# Mutating an antibody against an ATP synthase delta/epsilon protein

The target is a protein from an unclassified Candidatus Omnitrophota bacterium that contains the N-terminal domain of the ATP synthase F1 delta/epsilon subunit. The sequence may represent just one domain.

Target: MAPSYKLRVITPHGEAYSGDVTHTLLPAEDGLVGVLAHHAPYVTSSQGGPLRIRETDGSEKVFRVGIGFFEVAHNEATFLTQSFTSTLSH

The site spans several beta strands and two short loops. The binder is an antibody Fv, with VH and VL each numbered sequentially along its own chain.

Starting design: VH: DVKLVESGGGLVKLGGSLKLSCAASGFIFSSNWMSWVRQTPEKRLELVAVILATGTPIYYPDTVKGRFTISRDNAQNTLYLQMSSLKSEDTALYYCARIPLKYGLLLAYWGQGTTLTVSS VL: DVVMTQTPLSLPVSLGDQASISCRSSQSLLDDGDDSSLHWYLQKPGQSPKLLIYKTSNRESGVPDRFSGSGSGTDFTLKISRVEAEDLGVYFCSQNWVIQITFGGGTKLEIK

Modelled complex:
């Protein structure tokens, strides 16, 4: 199985997603950035856009995120965003 | 079990500088977002700064932006607030606060505070 | 900024009374299917603020059930069913709907 890390997506008012993932493709300030397990410490701002993840079971999900910040260190990642929408409507 | 102890407050003249510290224990400091909050003499509460676990500041209100810098030392479990170009309106009791991210940016745990007085 | 307005500014009571404190936000704090992002703190004399109720109605651990929070959108209420001496102090509402967290001006609960 591919190595994994914990991903949390946080809005100011709550936790929108929490799970173990093998890959995150995030809309960073200079374009899309891929993050694998055991990534070196990294921080970026985000202008918003598509967030693509691969979960440990191999499934892929795409979300829409708003403006925010992403950080990863010590095999844990957090994406703070103003908005978070799944591809499925509410 | 969570303990936050602020220090470094005092009397400073207008235009002066001061650095506040906050010693943290009872939780994994390097995995938590932190903030400074102040309480004015009129008892109003104001968010002053927010910092990520990795040490990147993500928020300052316009009233302090450019004059205050939040920082942290994860090896020493210590949060800092460097203040410069101090104004009379900066007189306040300054609290260190922990943000447990499960509920977003919730200021769930506060220290006892340290007082800054800015005199002319 | 989201402006939080509390009323009354001072609330004198006798021990055993019910007490009710109001908080109004300048914009809706409601998320889809979620409790509004409105929290209550109590600052007892000589102490720092302590979280009392989060997300409108959820009591923090150790908070007695005589405290209850309600409301939605822009209008919120904290009620104390039977005031005890340990409940005296200043109550603040706060929103974290946006990163620019703001607080109400406070309500002082005091003995007549």
């Amino acid at each position: 199985m591919a190595p994994s890390y914990k991903l949390r997506v946080i809005t100011p008012h709550g936790e929108a997603y929490s799970g173990d993932v093998t890959h995150t493709l995030l809309p960073a300030e200079d374009g899309l950035v891929g993050v694998l397990a055991h990534h070196a410490p990294y921080v970026t701002s985000s202008q918003g856009g598509p967030l693509r993840i691969r979960e440990t079971d191999g499934s892929e999900k795409v979300f829409r995120v708003g403006i925010g910040f992403f950080e990863v260190a010590h095999n844990e990642a957090t994406f703070l965003t103003q908005s978070f929408t799944s591809t499925l409507s509410h | 079990d969570v303990k936050l102890v602020e220090s470094g407050g005092g009397l400073v003249k207008l235009g002066g500088s001061l650095k506040l510290s906050c010693a943290a224990s009872g939780f994994i400091f390097s995995s938590n977002w932190m903030s400074w909050v102040r309480q004015t003499p009129e008892k109003r509460l104001e968010l002053v700064a927010v910092i990520l676990a990795t040490g990147t500041p993500i928020y300052y209100p316009d009233t302090v932006k450019g004059r205050f810098t939040i920082s942290r030392d994860n090896a020493q479990n210590t949060l800092y607030l460097q203040m410069s170009s101090l104004k009379s309106e900066d007189t306040a009791l300054y609290y260190c606060a922990r943000i447990p991210l499960k509920y977003g940016l919730l200021l769930a745990y506060w220290g006892q505070g340290t007082t800054l007085t800015v005199s002319s | 900024d989201v402006v939080m307005t509390q009323t009354p500014l001072s609330l004198p009571v006798s021990l055993g009374d019910q007490a009710s404190i109001s908080c109004r936000s300048s914009q809706s704090l409601l998320d889809d299917g979620d409790d509004s992002s409105l929290h209550w703190y109590l600052q007892k004399p000589g102490q720092s603020p302590k979280l009392l109720i989060y997300k409108t109605s959820n009591r923090e651990s150790g908070v007695p059930d005589r405290f209850s929070g309600s409301g939605s959108g822009t209008d919120f209420t904290l009620k104390i069913s039977r005031v005890e001496a340990e409940d005296l102090g200043v109550y603040f509402c706060s929103q974290n709907w946006v990163i620019q967290i703001t607080f109400g001006g406070g309500t002082k609960l005091e003995i007549k």

The target's strands present I10, E15, V43, F69, E71, T78 and L80, while its loops contribute P12, H13, Q82 and S83.

All structures and binding changes here are computed predictions, not observations. Each design is compared with the current lead, initially the starting antibody.

## VH T56V

True or false: VH T56V is predicted to outperform the current lead? False, the two about tie. In CDR-H2, threonine and valine both rest against target V43. They have similar shapes, and the hydroxyl appears to add little. T56 stays.

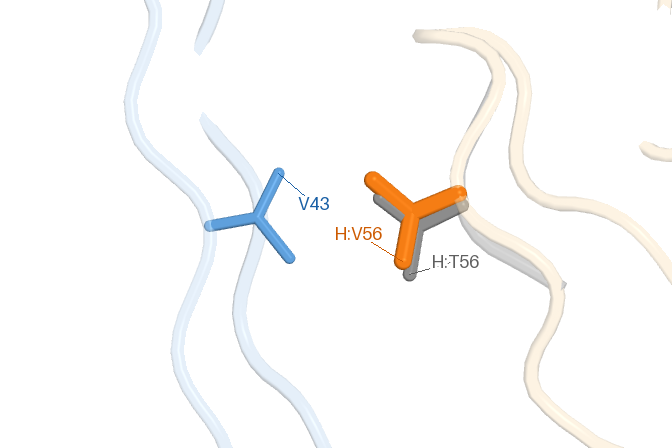
VH T56V beside target V43, with the old side chain gray, the new one orange and target residues blue. Throughout, dashed lines are the polar contacts of just the one model drawn; the text counts only contacts that most of the models share.

## VL I99V

Is VL I99V predicted to help binding, hinder it, or neither? It hinders it greatly. I99 in CDR-L3 only grazes target P12, L80 and Q82, yet removing one methyl group leaves the antibody without a reliable placement. Such light contacts do not explain so large a loss. I99 stays.

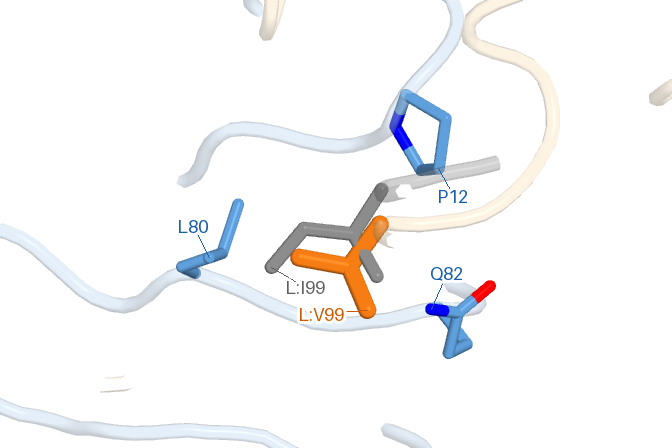
VL I99V with target P12, L80 and Q82.

## VH L105M and VL N96R

Where do VH L105M and VL N96R put the predicted binding: stronger, weaker or unchanged? Weaker. L105 in CDR-H3 lies against target P12 and shares a backbone hydrogen bond with it. N96 in CDR-L3 hydrogen-bonds to the backbone of target P12 and H13.

The new design's position on the target is uncertain. Longer side chains may crowd this loop, but neither mutation can be blamed alone. Both are dropped.

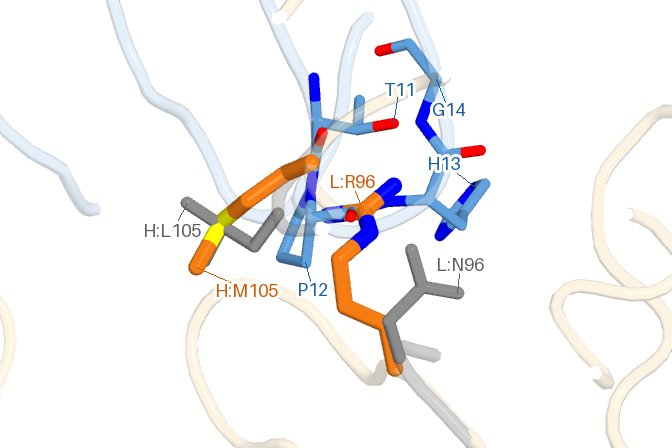
VL N96R and VH L105M laid onto the earlier pose, near target T11, P12, H13 and G14.

## VH W33Y

Which word fits the predicted binding of VH W33Y, stronger or weaker? Stronger. W33 in CDR-H1 hydrogen-bonds to target E71 and touches T78 and L80, while tyrosine keeps only the L80 contact. The lost contacts do not account for a gain, though a smaller ring may fit more easily. This becomes the current lead.

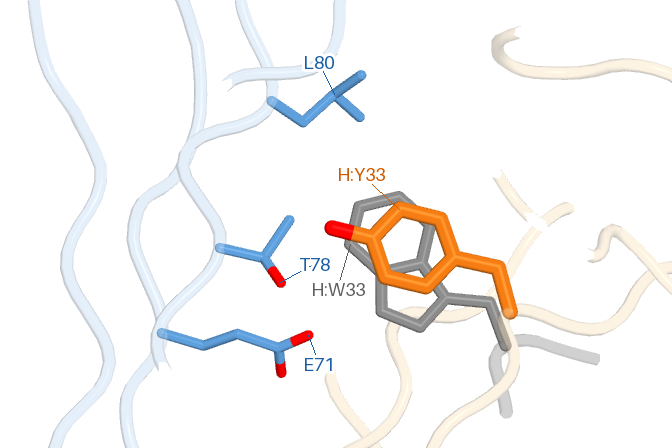
VH W33Y with target E71, T78 and L80.

## VH I58L and G104P

Are VH I58L and G104P together expected to enhance or reduce affinity? To reduce it sharply. I58 in CDR-H2 meets target F69, and G104 in CDR-H3 skims the target from I10 to E15.

No dependable binding geometry emerges. Leucine moves a side-chain branch and proline restricts the backbone, so either could disturb the fit. Neither is kept.

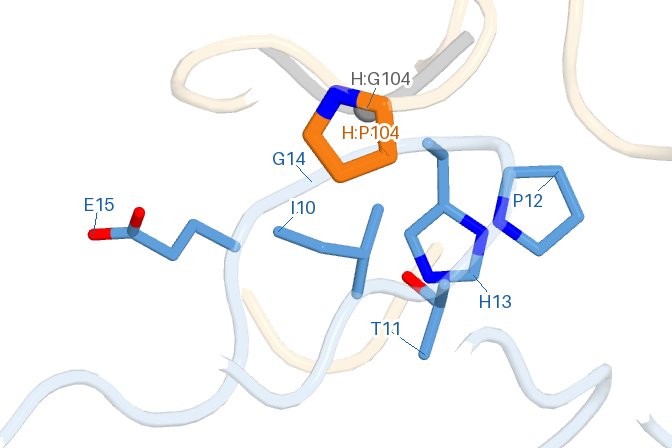
VH G104P laid onto the earlier pose, along target I10 to E15.

## VH L105Y

Should VH L105Y count as a predicted downgrade? Yes, a large one. In the current lead, L105 touches target P12 and L80 and keeps its backbone bond to P12. With tyrosine, the complex is no longer modelled with confidence. A broad, rigid ring may not suit the space that leucine fills, and L105 stays.

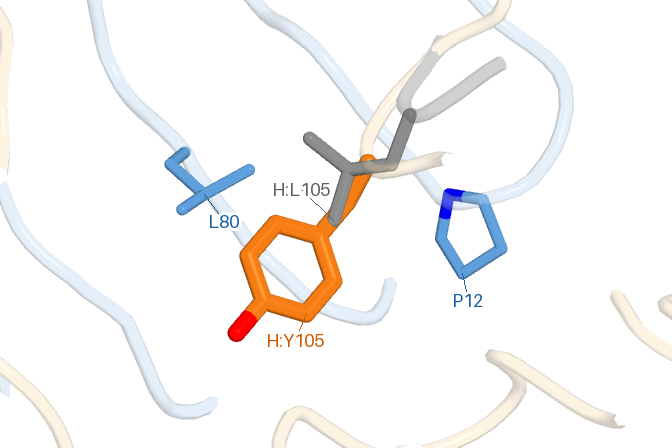
VH L105Y with target P12 and L80.

## VH T54K and K102R

True or false: VH T54K with K102R is predicted to beat the current lead? False, it falls far behind. T54 in CDR-H2 holds target E71 through backbone and side-chain hydrogen bonds, while K102 in CDR-H3 only brushes target E15.

The new design has no convincing placement. Lysine near a glutamate looks attractive, but it may be unable to replace threonine's short-range bonding. The pair leaves the cause open and is discarded.

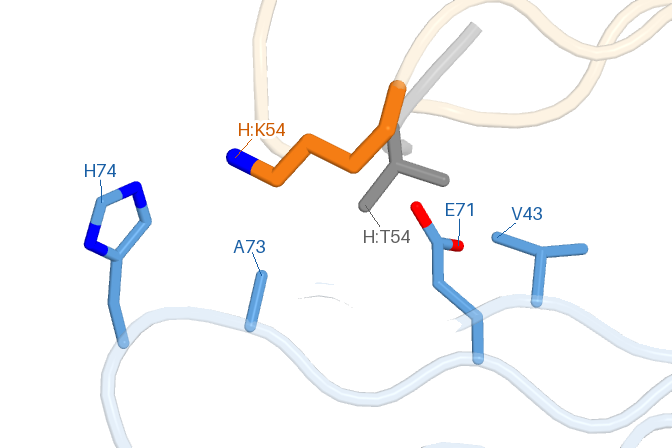
VH T54K with target V43, E71, A73 and H74.

## VL D31Y and D34L

What is the predicted verdict on VL D31Y with D34L: help, hindrance or neither? A help. In CDR-L1, D31 hydrogen-bonds to target H13, and D34 makes no lasting contact. Y31 gives up that bond but spreads across target T11, P12, H13 and S83, while L34 settles against H13.

VL S36 gains a hydrogen bond to target H13, while VH L105 and VL N96 lose theirs to P12. Covering the loop with larger, uncharged side chains seems to outweigh those losses. Both mutations enter the current lead.

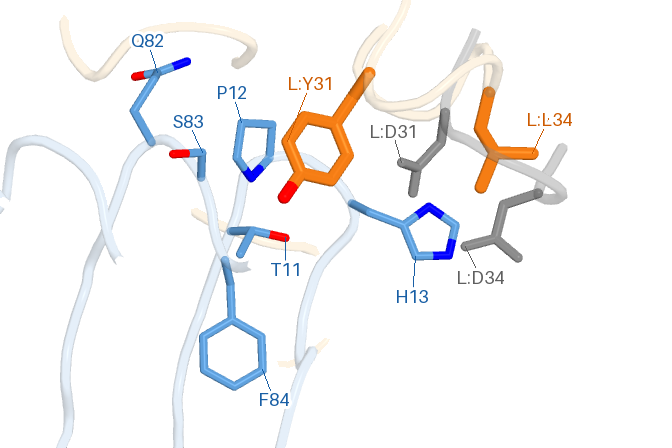
VL D31Y and D34L with target T11, P12, H13, Q82, S83 and F84.

## VH Y33F

Is VH Y33F modelled as a stronger binder, a weaker one, or no different? A stronger one. In the current lead, Y33 now hydrogen-bonds to target E71 and touches E71 and L80. Phenylalanine lacks the hydroxyl and sits against T78 and L80 instead. Nearby, VH S31 gains hydrogen bonds to target R8 and E76.

Across tryptophan, tyrosine and phenylalanine, a compact nonpolar ring appears to matter more than a bond to E71. F33 is carried forward.

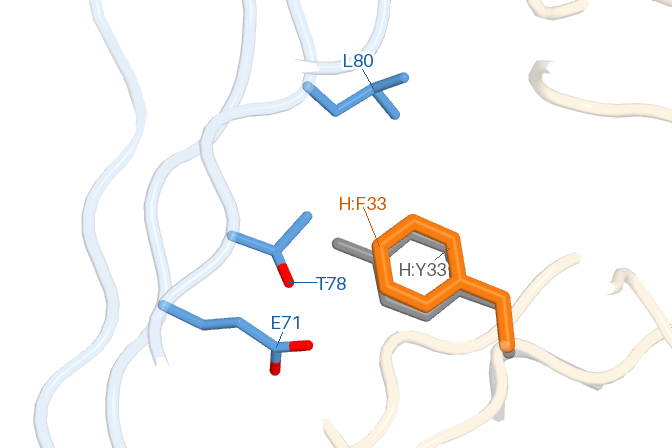
VH Y33F with target E71, T78 and L80.

## VL V98L

Stronger or weaker: how is VL V98L predicted to bind? Weaker. Leucine turns a glancing CDR-L3 contact with target Q82 into a firmer one, but neighbouring VL W97 loses its backbone hydrogen bond to Q82. The extra bulk may shift the loop. V98 stays.

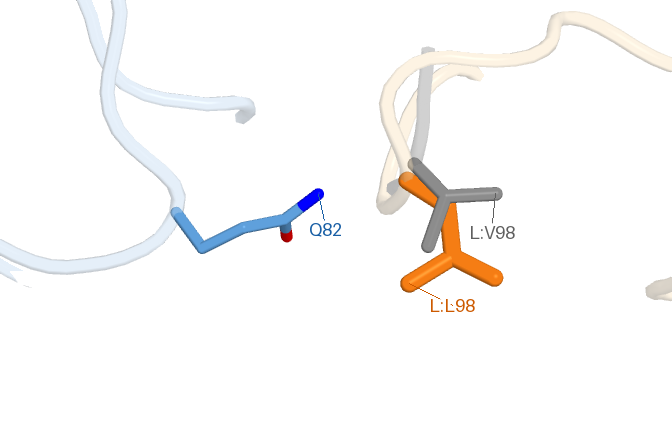
VL V98L beside target Q82.

## VH L105Y and VL D32E

Is VH L105Y with VL D32E expected to raise or lower affinity? To lower it. Y105 keeps leucine's contact with target L80. In CDR-L1, E32 just reaches target S83, F84 and T85, where D32 has no stable contact.

VL W97 gains contact with target P12, but VH S31 loses its bond to R8. L105Y is the likelier cause, given its earlier result alone. The pair is dropped.

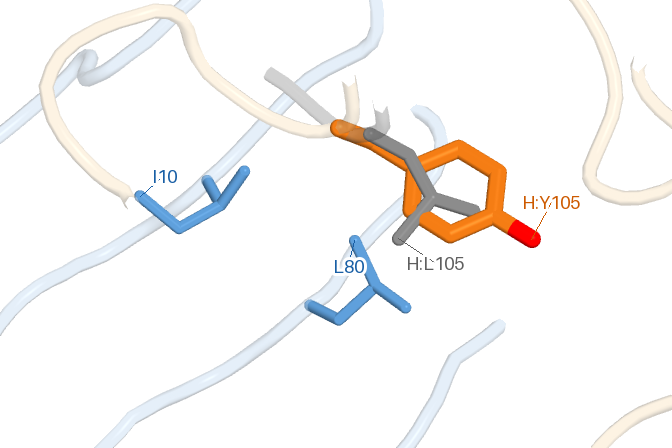
VH L105Y with target I10 and L80.

## VH F33Y and VL V98L

Is VH F33Y with VL V98L a predicted step down? Yes, a downgrade. Y33 regains the hydrogen bond to target E71 but leaves T78 and L80, while L98 presses on target L80, T81 and Q82. VH S31 loses its bonds to target R8 and E76, and VH A53 loses its backbone bond to E71.

This agrees with the single-mutation comparisons at both positions. The current lead stands.

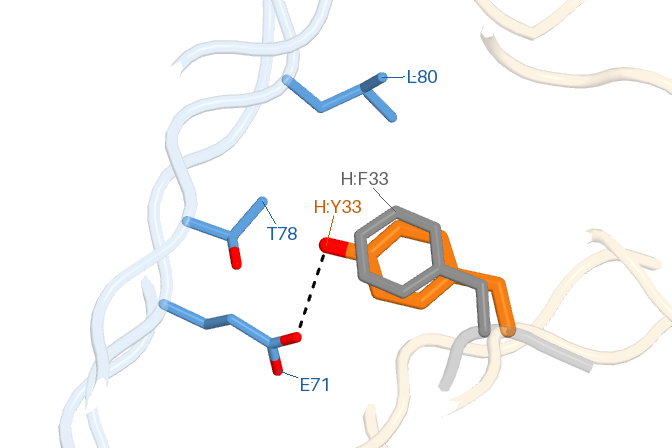
VH F33Y with target E71, T78 and L80.

## VL D35E and S37P

True or false: VL D35E with S37P is predicted to outperform the current lead? True. In CDR-L1, E35 comes within light reach of target H13, where D35 has no persistent contact. P37 nestles against target P12, which serine only skims.

Proline offers a nonpolar ring and may stiffen the loop, although the two contributions cannot be separated. Both are carried forward.

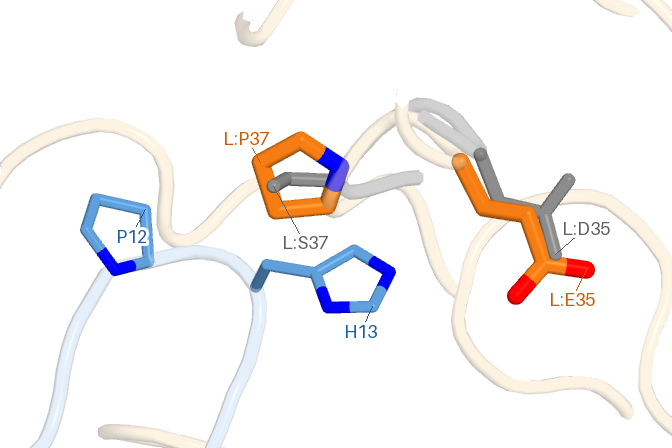
VL S37P and D35E with target P12 and H13.

## VH K102R and VL V98T

Are VH K102R and VL V98T predicted to help or hinder? Neither, really. K102 now shares a backbone-to-backbone hydrogen bond with target E15, and arginine preserves it. T98 loses valine's faint contact with target Q82. The current lead is unchanged.

Arginine's apparent tolerance here points toward T54K as the cause of the earlier loss, though the surrounding sequence differs.

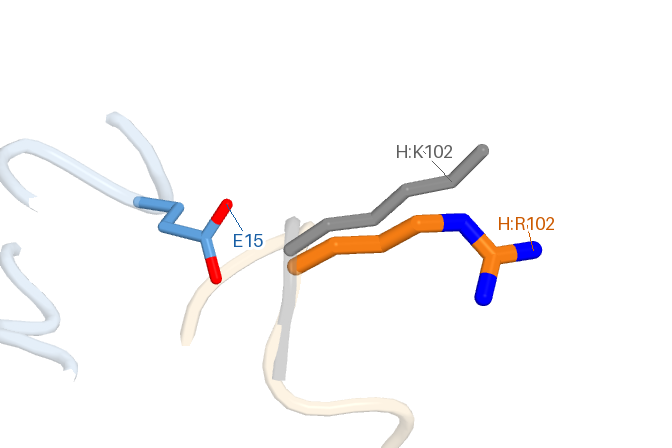
VH K102R beside target E15.

## VL D32E and N96S

Which bin takes VL D32E with N96S: stronger, weaker or unchanged predicted binding? Stronger. The longer E32 again grazes target S83, F84 and T85. S96, like N96 in the current lead, only brushes target P12. Elsewhere, VL I99 gains contact with target L80.

A smaller residue at 96 may let CDR-L3 settle closer, but neither mutation is tested alone. Both join the current lead.

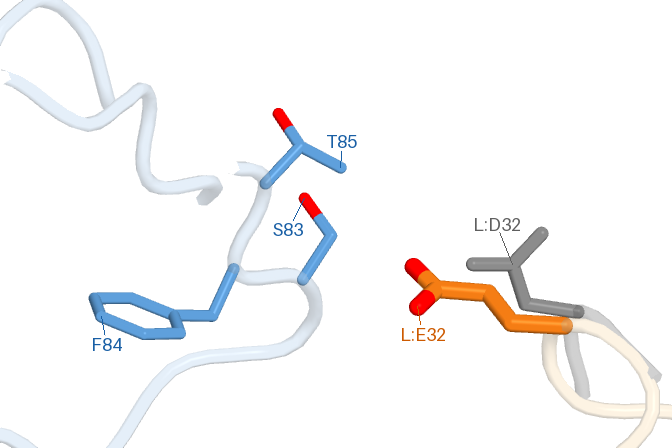
VL D32E with target S83, F84 and T85.

## VH I58L

Is the predicted binding of VH I58L stronger or weaker? Much weaker. Leucine still meets target F69, as isoleucine does. However, VH F33 loses target L80, and VL I99 loses both F69 and L80.

Moving one branch seems to unsettle the whole hydrophobic cluster, which could also explain the earlier result with G104P. I58 stays.

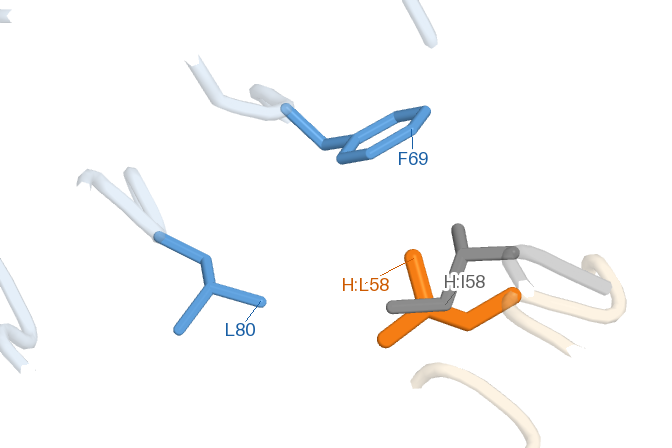
VH I58L with target F69 and L80.

## VH I58D and VL L34V

Are VH I58D and VL L34V expected to enhance or reduce affinity? To reduce it greatly. The lead's I58 lies against target F69 and its L34 against target H13, but the new design cannot be placed reliably.

Aspartate brings charge to a hydrophobic patch, and valine has less reach than leucine. Position 58 is the likelier culprit, given its sensitivity even to leucine. Neither mutation is kept.

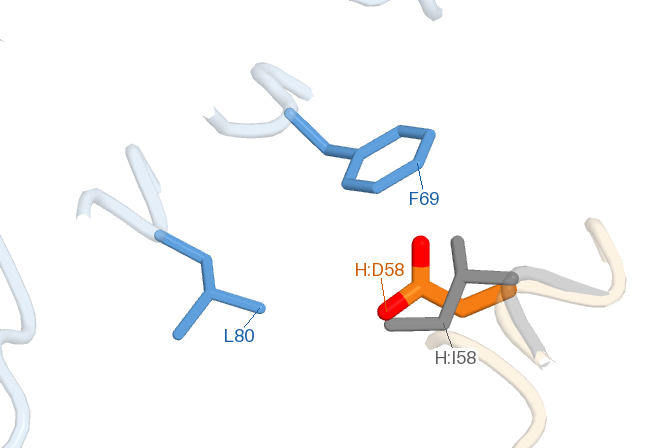
VH I58D laid onto the earlier pose, near target F69 and L80.

## VH L52I and VL L34K

Does VH L52I with VL L34K amount to a predicted downgrade? Yes, it does. I52 in CDR-H2 keeps leucine's contact with target E71 and adds V43, and K34 still touches target H13. Yet VL I99 again loses target F69 and L80.

Either the altered branching or the new charge may shift the antibody off that patch. Both mutations are dropped.

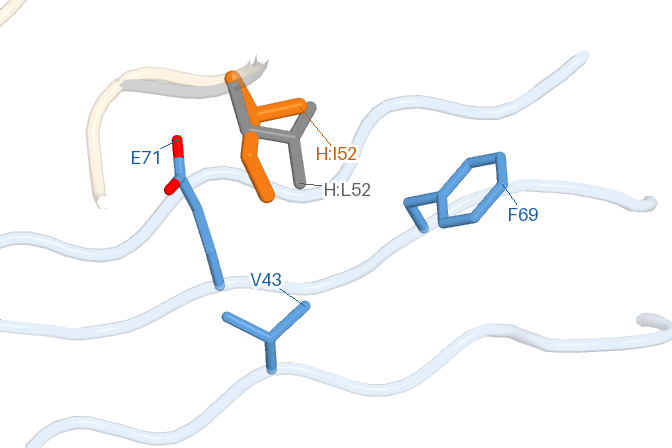
VH L52I with target V43, F69 and E71.

## The final design

The best design is the lead formed by adding VL D32E and N96S. Relative to the start, it carries VH W33F and VL D31Y, D32E, D34L, D35E, S37P and N96S. It is predicted to bind far better, with a confidently modelled interface.

Final design: VH: DVKLVESGGGLVKLGGSLKLSCAASGFIFSSNFMSWVRQTPEKRLELVAVILATGTPIYYPDTVKGRFTISRDNAQNTLYLQMSSLKSEDTALYYCARIPLKYGLLLAYWGQGTTLTVSS VL: DVVMTQTPLSLPVSLGDQASISCRSSQSLLYEGLESPLHWYLQKPGQSPKLLIYKTSNRESGVPDRFSGSGSGTDFTLKISRVEAEDLGVYFCSQSWVIQITFGGGTKLEIK

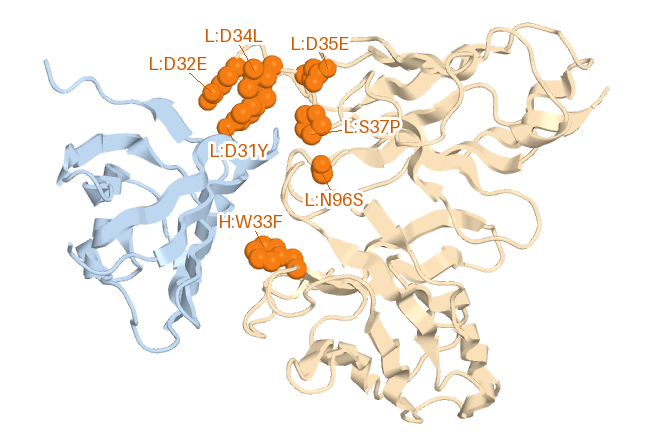
The final complex, with the target pale blue, the binder pale orange and side chains that differ from the start as orange spheres.

## What this target wants

The predictions favor closely fitted nonpolar side chains over target F69, T78 and L80: phenylalanine at VH 33, isoleucine at VH 58 and VL 99, and leucine at VH 105. Around target P12 and H13, they favor the combination of tyrosine at VL 31, leucine at VL 34 and proline at VL 37. Glutamates at VL 32 and 35 and serine at VL 96 are favored only as parts of pairs.

Hydrogen bonds frame these patches in the model. VH T54 and the A53 backbone hold target E71, VH S31 reaches R8 and E76, and the backbones of VH K102 and VL W97 meet E15 and Q82. VL K55 bonds to the backbone of target H13. A short, hydrogen-bonding side chain appears to suit VH 54, while VH 56 accepts threonine or valine.

The predictions disfavor reshaping VH 58, shortening VL 99, enlarging VL 98 to leucine and placing tyrosine at VH 105, and they caution against lysine at VH 54. They also give no reason to chase a bond from VH 33 to target E71 at the expense of its fit against T78 and L80.